# Fitting an antibody around a lysine on a ribosome-associated protein

A lysine on one helix of the target sat ringed by backbone from the antibody's third heavy-chain loop. That target is a ribosome-associated protein from Micrococcaceae, possibly one domain of it, and the binder is an antibody Fv. Every structure and outcome here was computed, and no affinity was measured.

Target sequence: MLVGDNRGMSTKSETLAIRDDMIRLGQALKLANVVEDGVEAREAIQAGDIQVNGETETRRGRQLHAGDVITIPELNLDLRIETA

Starting antibody: VH: QVQLVQSGAEVKKPGSSVKVSCKASGGIISNINLSWVRQAPGQGLEWMGWIAPLISLTNYAQKFQGRVIITADESSNTAYMELNSLKSEDTAVYYCAKLINNDVDDDSDDVDGYLGIWGQGTMVTVSS VL: DIVLTQTPLSLPVSLGDQASISCRSSQSIKKIFGSSRVHWYLQKPGQSPKLLIYKVSNRLSGVPDRFSGSGSGTDFTLKISRVEAEDLGVYFCSQNDGFTSFTFGAGTKLELK

Modelled complex:
Amino acid sequence: MLVGDNRGMSTKSETLAIRDDMIRLGQALKLANVVEDGVEAREAIQAGDIQVNGETETRRGRQLHAGDVITIPELNLDLRIETA
Amino acid sequence: QVQLVQSGAEVKKPGSSVKVSCKASGGIISNINLSWVRQAPGQGLEWMGWIAPLISLTNYAQKFQGRVIITADESSNTAYMELNSLKSEDTAVYYCAKLINNDVDDDSDDVDGYLGIWGQGTMVTVSS
Amino acid sequence: DIVLTQTPLSLPVSLGDQASISCRSSQSIKKIFGSSRVHWYLQKPGQSPKLLIYKVSNRLSGVPDRFSGSGSGTDFTLKISRVEAEDLGVYFCSQNDGFTSFTFGAGTKLELK
């Protein structure tokens, strides 16, 4: 869903309903099929291609909790973490 | 080491439903982004959808939207694909497979984790 | 929808021949994080497909180096430098976007003359 986006493009949003209280960033990207493999996850994150809550995140092991939002600008995609 | 073992062949009548199972061994089904792919006799491969149980996410091919239900049951370590309103053109071998080359139970580089894992296939014949 | 067209549909060879299989997409395959998500599978009679090459050119562990993949945009190729009996079967190319666009070519049957 797009709300208040002034860049002239819609951002797609998907919800990741996690069963535990935490998921790691690299795992989330793999589960959501954002990346083809673990090497791609590490390289994309380390290159600064991934944001968490609006800030670039370079740690693949970054812990994510309900309410956190992953942004992947190359795909125009947000992934929102929620509890199942 | 992870293997996907599917249920046996089925013969169904038009208008009925089929539910094919896919049991993981040597791994945990909920950690697998699992696709279902079918192959009609003498034909190519057709992707039907995938499930990522750990994040409660499914995606279905547009052709099958509304007719296919993909689920996973952690207690039995088994995924299921149910196809409703069967027609003769649904006669095919149905495979469960991991088409995305990653191991989703941790954050490793895991290129070889679940790489290229396919079940043995389940023949579903739809005929009167 | 992206359509993958394989040529030839049947490729008769003698053992030791070089083989070349083409996969052409109806739309340019976008690179995602620097890679095109085009894969190659081999299906032998009575077996499920087996992944050989992922992301255009990456051989899986255990796949002989006589297999090579190349290509970009709309044109992708699988080559076998010296065909062996174990290489016979049907080869499929595939593409995916990770979400809802997963398609396969119709297959190329590599068979003895």

Numbering runs sequentially along each chain. Antibody residues are marked heavy or light, and all others belong to the target. The lysine is Lys30.

## Heavy W50S

Heavy Trp50, in CDR-H2, packed against Asn33. With serine there, predicted affinity was far lower than for the starting antibody. Serine made no lasting contact, and light Gly98 lost its hydrogen bond to Asn33. The large ring probably supported this part of the interface.

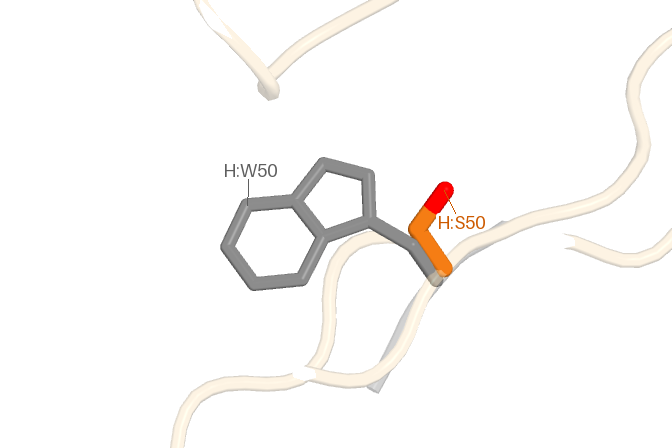
Heavy W50S, with the old binder overlaid on the new pose, the old side chain gray and the new orange; target residues would be blue, but none is close enough. Throughout, dashed lines are the polar contacts of just the one model drawn; some don't hold up in repeat predictions, and the text doesn't count them.

## Light I32Y

Light Ile32, in CDR-L1, grazed Glu40, Glu74 and Leu75. Modelled binding dropped sharply with tyrosine. The ring packed on Leu75, but hydrogen bonds to Lys30 and Asn33 disappeared elsewhere. Its bulk may have disturbed the fit, so the starting antibody remained the reference.

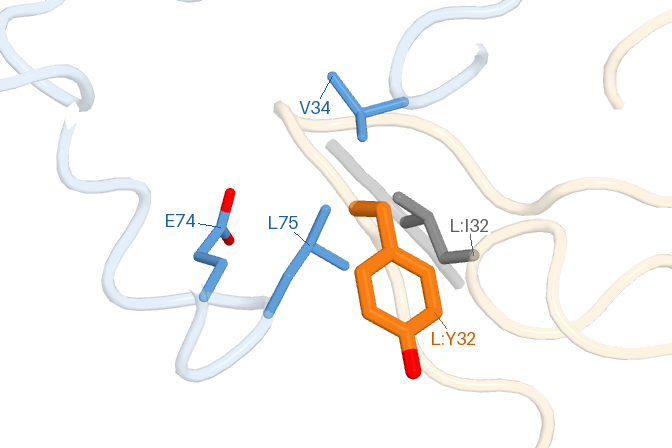
Light I32Y near Val34, Glu74 and Leu75.

## Heavy D103N and V111E, light F102Y

In CDR-H3, heavy Asp103 bonded to Lys30 through its backbone, and heavy Val111 packed on Asp37 and Val39. Light Phe102, in CDR-L3, had no stable contact. Together, the replacements produced tighter predicted binding and were carried forward.

Heavy Asn103 kept the backbone bond, heavy Glu111 lost contact, and light Tyr102 hydrogen-bonded to Asn33. The added hydroxyl may have helped, but no replacement was tested alone.

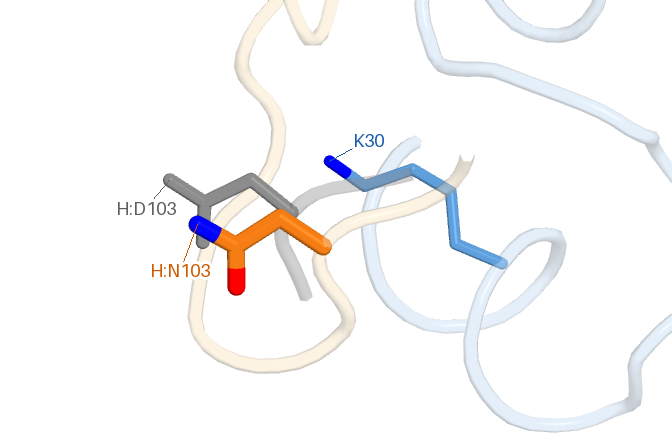
Heavy D103N beside Lys30.

## Light N96R

Light Asn96, in CDR-L3, hydrogen-bonded to Glu36. The arginine variant's predicted affinity was similar to that of the best design so far, and it was set aside. Arginine formed a salt bridge with Glu36 and bonded to the Asn33 backbone, but other hydrogen bonds to Asn33 vanished, perhaps cancelling the gain.

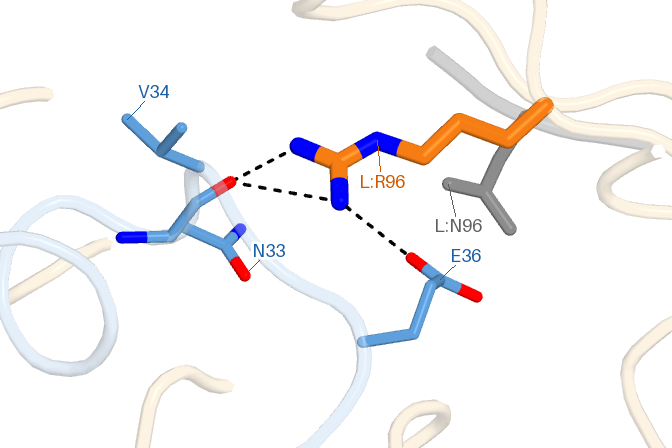
Light N96R with Asn33, Val34 and Glu36.

## Heavy L54I and D105Y, light I32V

Heavy Leu54, in CDR-H2, packed on Arg19 and Leu31, the heavy Asp105 backbone bonded to Gln27, and light Ile32 touched Leu75. Binding fell in the model. Light Val32 still reached Leu75, but heavy Ile54 lost Arg19 and heavy Tyr105 only brushed the target. Either loss could have contributed.

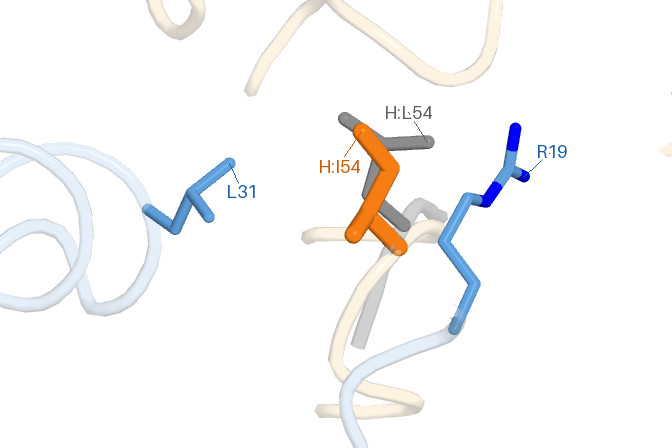
Heavy L54I with Arg19 and Leu31.

## Light H39Q and Y54L

Light His39, in CDR-L1, hydrogen-bonded to Glu36, while light Tyr54, in the framework, had no regular contact. The pair gave equivalent predicted binding and was not kept. Glutamine scarcely reached Glu36 and leucine made no lasting contact, suggesting that the histidine's bond was dispensable here.

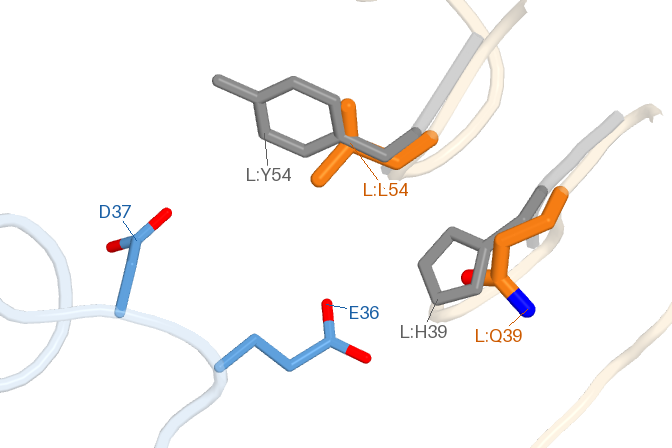
Light H39Q and Y54L near Glu36 and Asp37.

## Heavy N33Q, N101D and G113V

Heavy Asn33, in CDR-H1, bonded to the target's Asn33 and the backbones of Lys30 and Leu31. In CDR-H3, heavy Asn101 paired backbones with Glu36, and heavy Gly113 had no steady contact. Predicted affinity was similar, so the best design so far stood.

Glutamine kept only the Leu31 bond. Heavy Asp101 retained its backbone pairing and, like heavy Val113, packed on Asp37. Gains and losses apparently balanced.

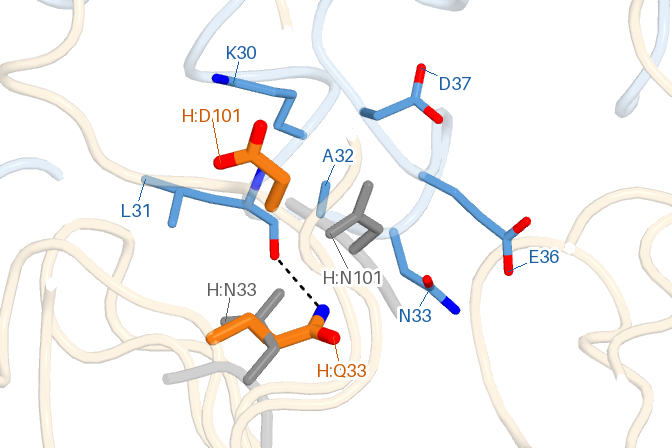
Heavy N33Q and N101D along the stretch from Lys30 to Asp37.

## Heavy N33Q

Here heavy Asn33, with its bonds to Lys30, Leu31 and Asn33, was replaced alone. Modelled binding held steady, and the replacement was not kept. Again only the Leu31 bond survived, while new CDR-H2 contacts with Ala17 and Ala32 may have compensated.

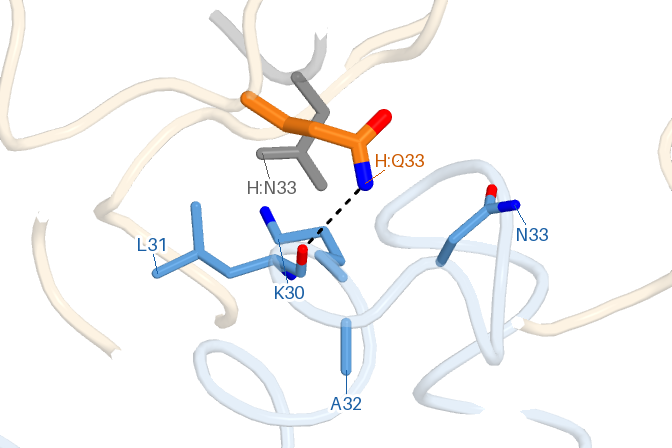
Heavy N33Q with Lys30, Leu31, Ala32 and Asn33.

## Heavy I55V

Heavy Ile55, in CDR-H2, packed on Leu16 and Leu31. Valine produced tighter predicted binding and joined the best design so far.

It kept both leucine contacts and added a backbone hydrogen bond with Ala17, although some CDR-H3 backbone bonds were lost. Being one carbon smaller probably let the loop approach the target's strand while still covering the hydrophobic patch.

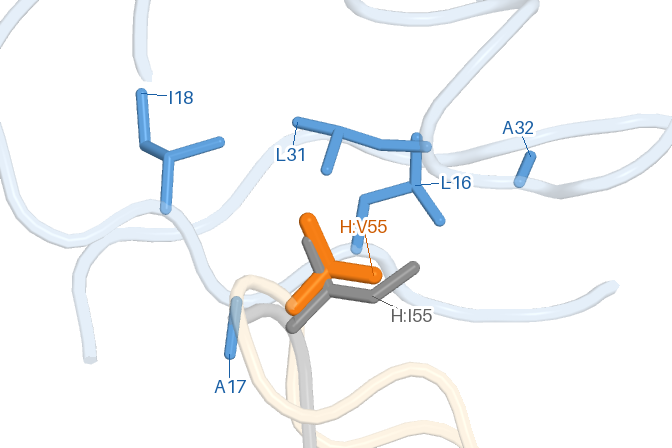
Heavy I55V with Leu16, Ala17, Leu31 and Ala32.

## Heavy N33K and Y114K

Heavy Asn33 bonded to Lys30, Leu31 and Asn33, while heavy Tyr114, in CDR-H3, grazed Glu36. The double lysine variant had lower predicted affinity. Heavy Lys33 held Asn33 but lost both bonds to the target backbone, and heavy Lys114 found no partner. Positive charge near Lys30 may have been unwelcome, though neither replacement was isolated.

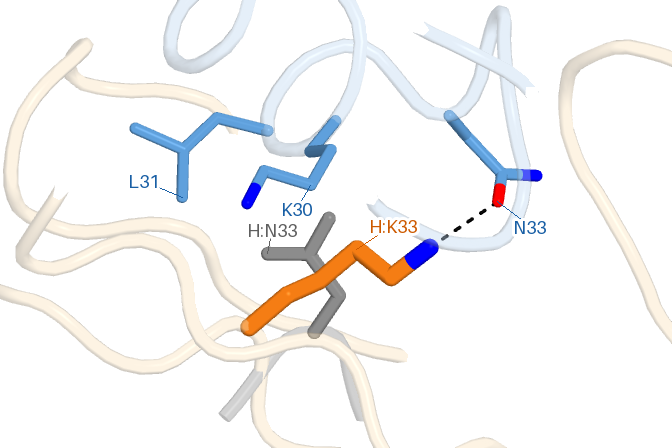
Heavy N33K with Lys30, Leu31 and Asn33.

## Heavy L57G and D106Q

Heavy Leu57, in CDR-H2, packed on Glu14, and heavy Asp106 held Lys30 by a backbone bond and a salt bridge. Binding declined in the model. Glycine lost the packing, glutamine kept only the backbone bond, and heavy Val55 let go of Ala17. A looser loop, the missing charge or both could explain it.

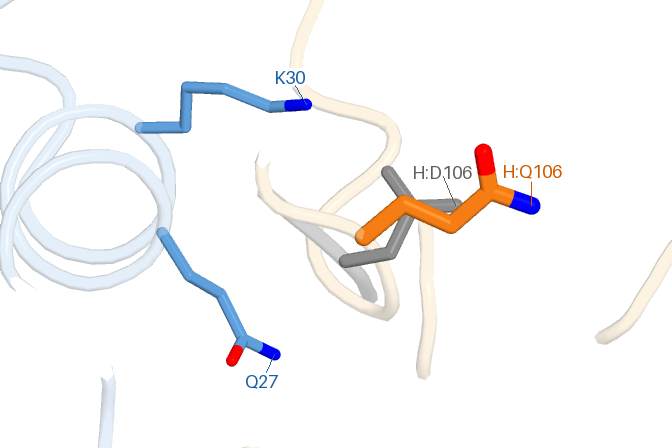
Heavy D106Q with Gln27 and Lys30.

## Heavy S56P and D107E

Heavy Ser56 lightly touched Ala17, and heavy Asp107 packed on Arg24, Gly26 and Gln27. These replacements gave looser predicted binding. Neither new residue held a contact. Proline may have constrained CDR-H2, or the longer glutamate may have fitted poorly.

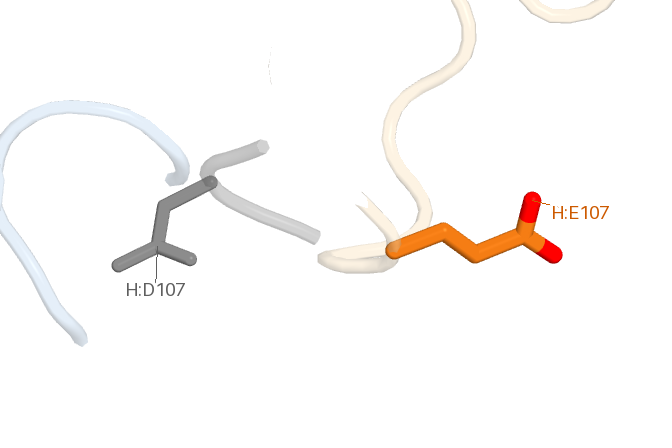
Heavy D107E, with the old binder overlaid on the new pose and no target residue close enough to draw.

## Heavy L54N and light N96R

Heavy Leu54 packed on Arg19 and Leu31, and light Asn96 bonded to Glu36. Predicted affinity was higher than for the best design so far, and both replacements were kept.

Heavy Asn54 stayed against Leu31 and bonded to Arg19 through its backbone, while neighbouring residues gained packing on Ala32. Light Arg96 again engaged Asn33 and Glu36. Arginine alone had made little difference earlier, which hints at a role for asparagine, but the background had since changed and the two may have cooperated.

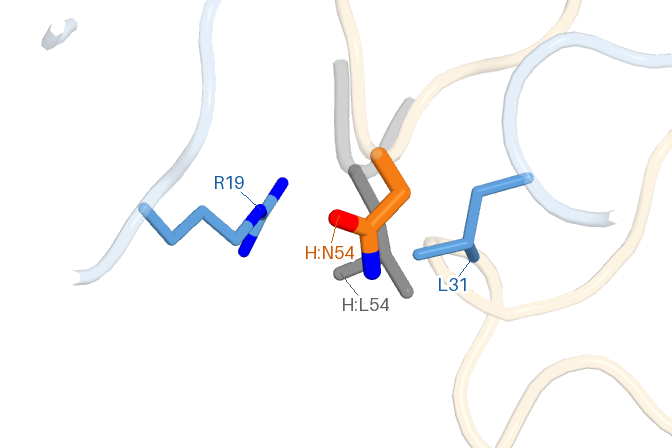
Heavy L54N with Arg19 and Leu31.

## Heavy N103H and light R96L

The heavy Asn103 backbone bonded to Lys30, while light Arg96 engaged Asn33 and Glu36. Modelled binding dropped. Histidine only skimmed Lys30, and leucine touched Glu36 with no means of pairing with its charge. The lost polar contacts probably mattered, though their shares are unknown.

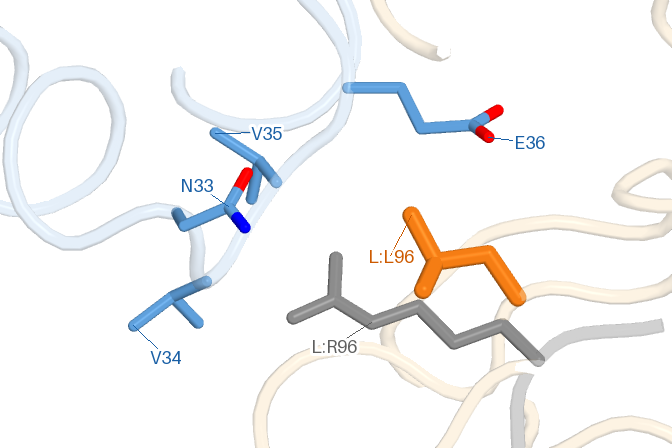
Light R96L with Asn33, Val34, Val35 and Glu36.

## Heavy N33A, N54L and I100R

Heavy Asn33 bonded to Lys30 and Asn33, heavy Asn54 contacted Arg19 and Leu31, and heavy Ile100, in CDR-H3, packed on Glu36. The combination produced looser predicted binding.

Alanine gave up its hydrogen bonds, leucine traded the Arg19 bond for packing, and CDR-H2 lost Ala32. Heavy Arg100 bonded to Asn33 and the backbones of Lys30 and Val35, but apparently could not make up the difference.

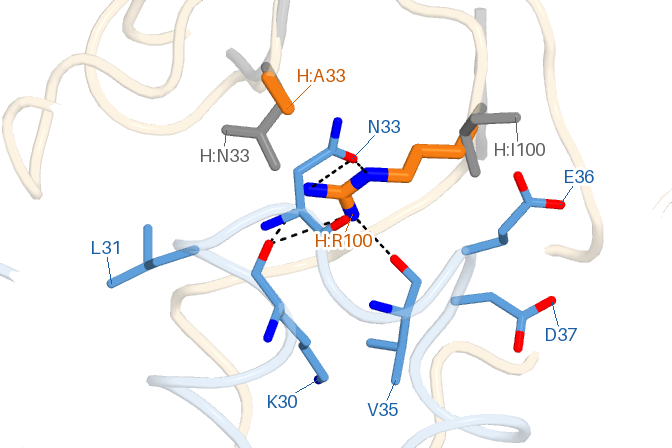
Heavy I100R and N33A with Lys30, Asn33, Val35 and Glu36.

## Light R37A

Light Arg37, in CDR-L1, bonded to the Val34 backbone, packed on Glu36 and formed a salt bridge with Glu40. With alanine, predicted affinity was far lower. Only a backbone bond to Glu36 was left at this position, the pose shifted, and heavy Asn33 lost its contacts. The arginine probably anchored the antibody on this acidic patch.

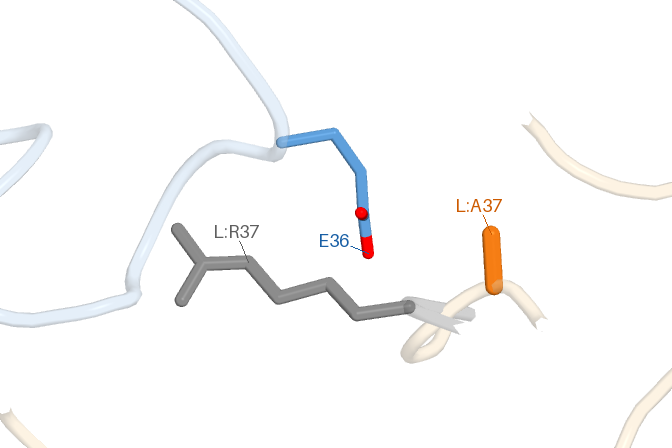
Light R37A near Glu36, with the old binder overlaid on the new pose.

## Heavy V55A and D109E

Heavy Val55 packed on Leu16, Leu31 and Ala32 and bonded to Ala17. Heavy Asp109, in CDR-H3, touched Val39 and formed salt bridges with Arg42 and Arg60. Binding weakened in the model. Glutamate preserved the bridges, whereas alanine hardly reached its patch. Alanine was plausibly too small, although the replacements were not separated.

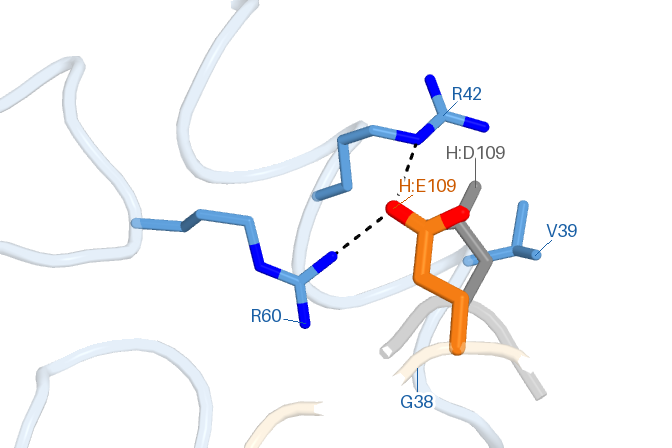
Heavy D109E with Gly38, Val39, Arg42 and Arg60.

## What the target wants

The best design overall carried heavy L54N, I55V, D103N and V111E with light N96R and F102Y. Its predicted binding was far better than the starting antibody's, and its interface was modelled with confidence.

Final antibody: VH: QVQLVQSGAEVKKPGSSVKVSCKASGGIISNINLSWVRQAPGQGLEWMGWIAPNVSLTNYAQKFQGRVIITADESSNTAYMELNSLKSEDTAVYYCAKLINNNVDDDSDDEDGYLGIWGQGTMVTVSS VL: DIVLTQTPLSLPVSLGDQASISCRSSQSIKKIFGSSRVHWYLQKPGQSPKLLIYKVSNRLSGVPDRFSGSGSGTDFTLKISRVEAEDLGVYFCSQRDGFTSYTFGAGTKLELK

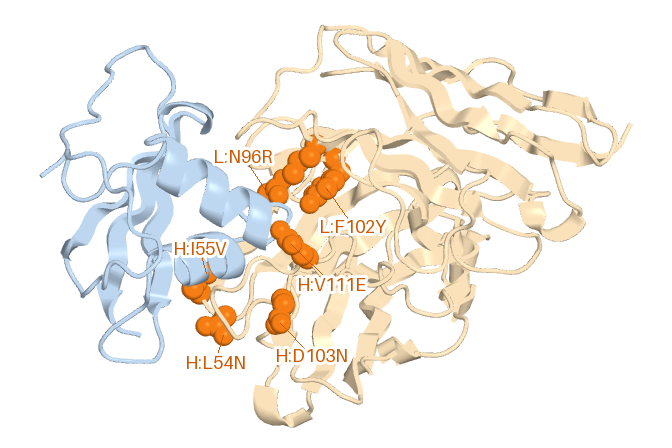
The final complex, with the target pale blue, the binder pale orange and side chains that differ from the start as orange spheres.

The predictions favor a large aromatic at heavy 50 against Asn33, arginine at light 37 beside Glu36 and Glu40, and valine at heavy 55, large enough to cover Leu16 and Leu31 yet small enough to allow pairing with Ala17. Single replacements support each of these choices.

With less certainty, they favor asparagine at heavy 54 together with arginine at light 96, a CDR-H3 backbone wrapped around Lys30, and an acid at heavy 109 facing Arg42 and Arg60. Light Phe33, never replaced, packed broadly among Val34, Val35, Ile50 and Ile72.

They argue against tyrosine at light 32 and against cutting heavy Trp50 or light Arg37 down to a small side chain. Alanine at heavy 55 and the loss of polar contacts around Lys30 also call for caution, though that evidence came from combined replacements.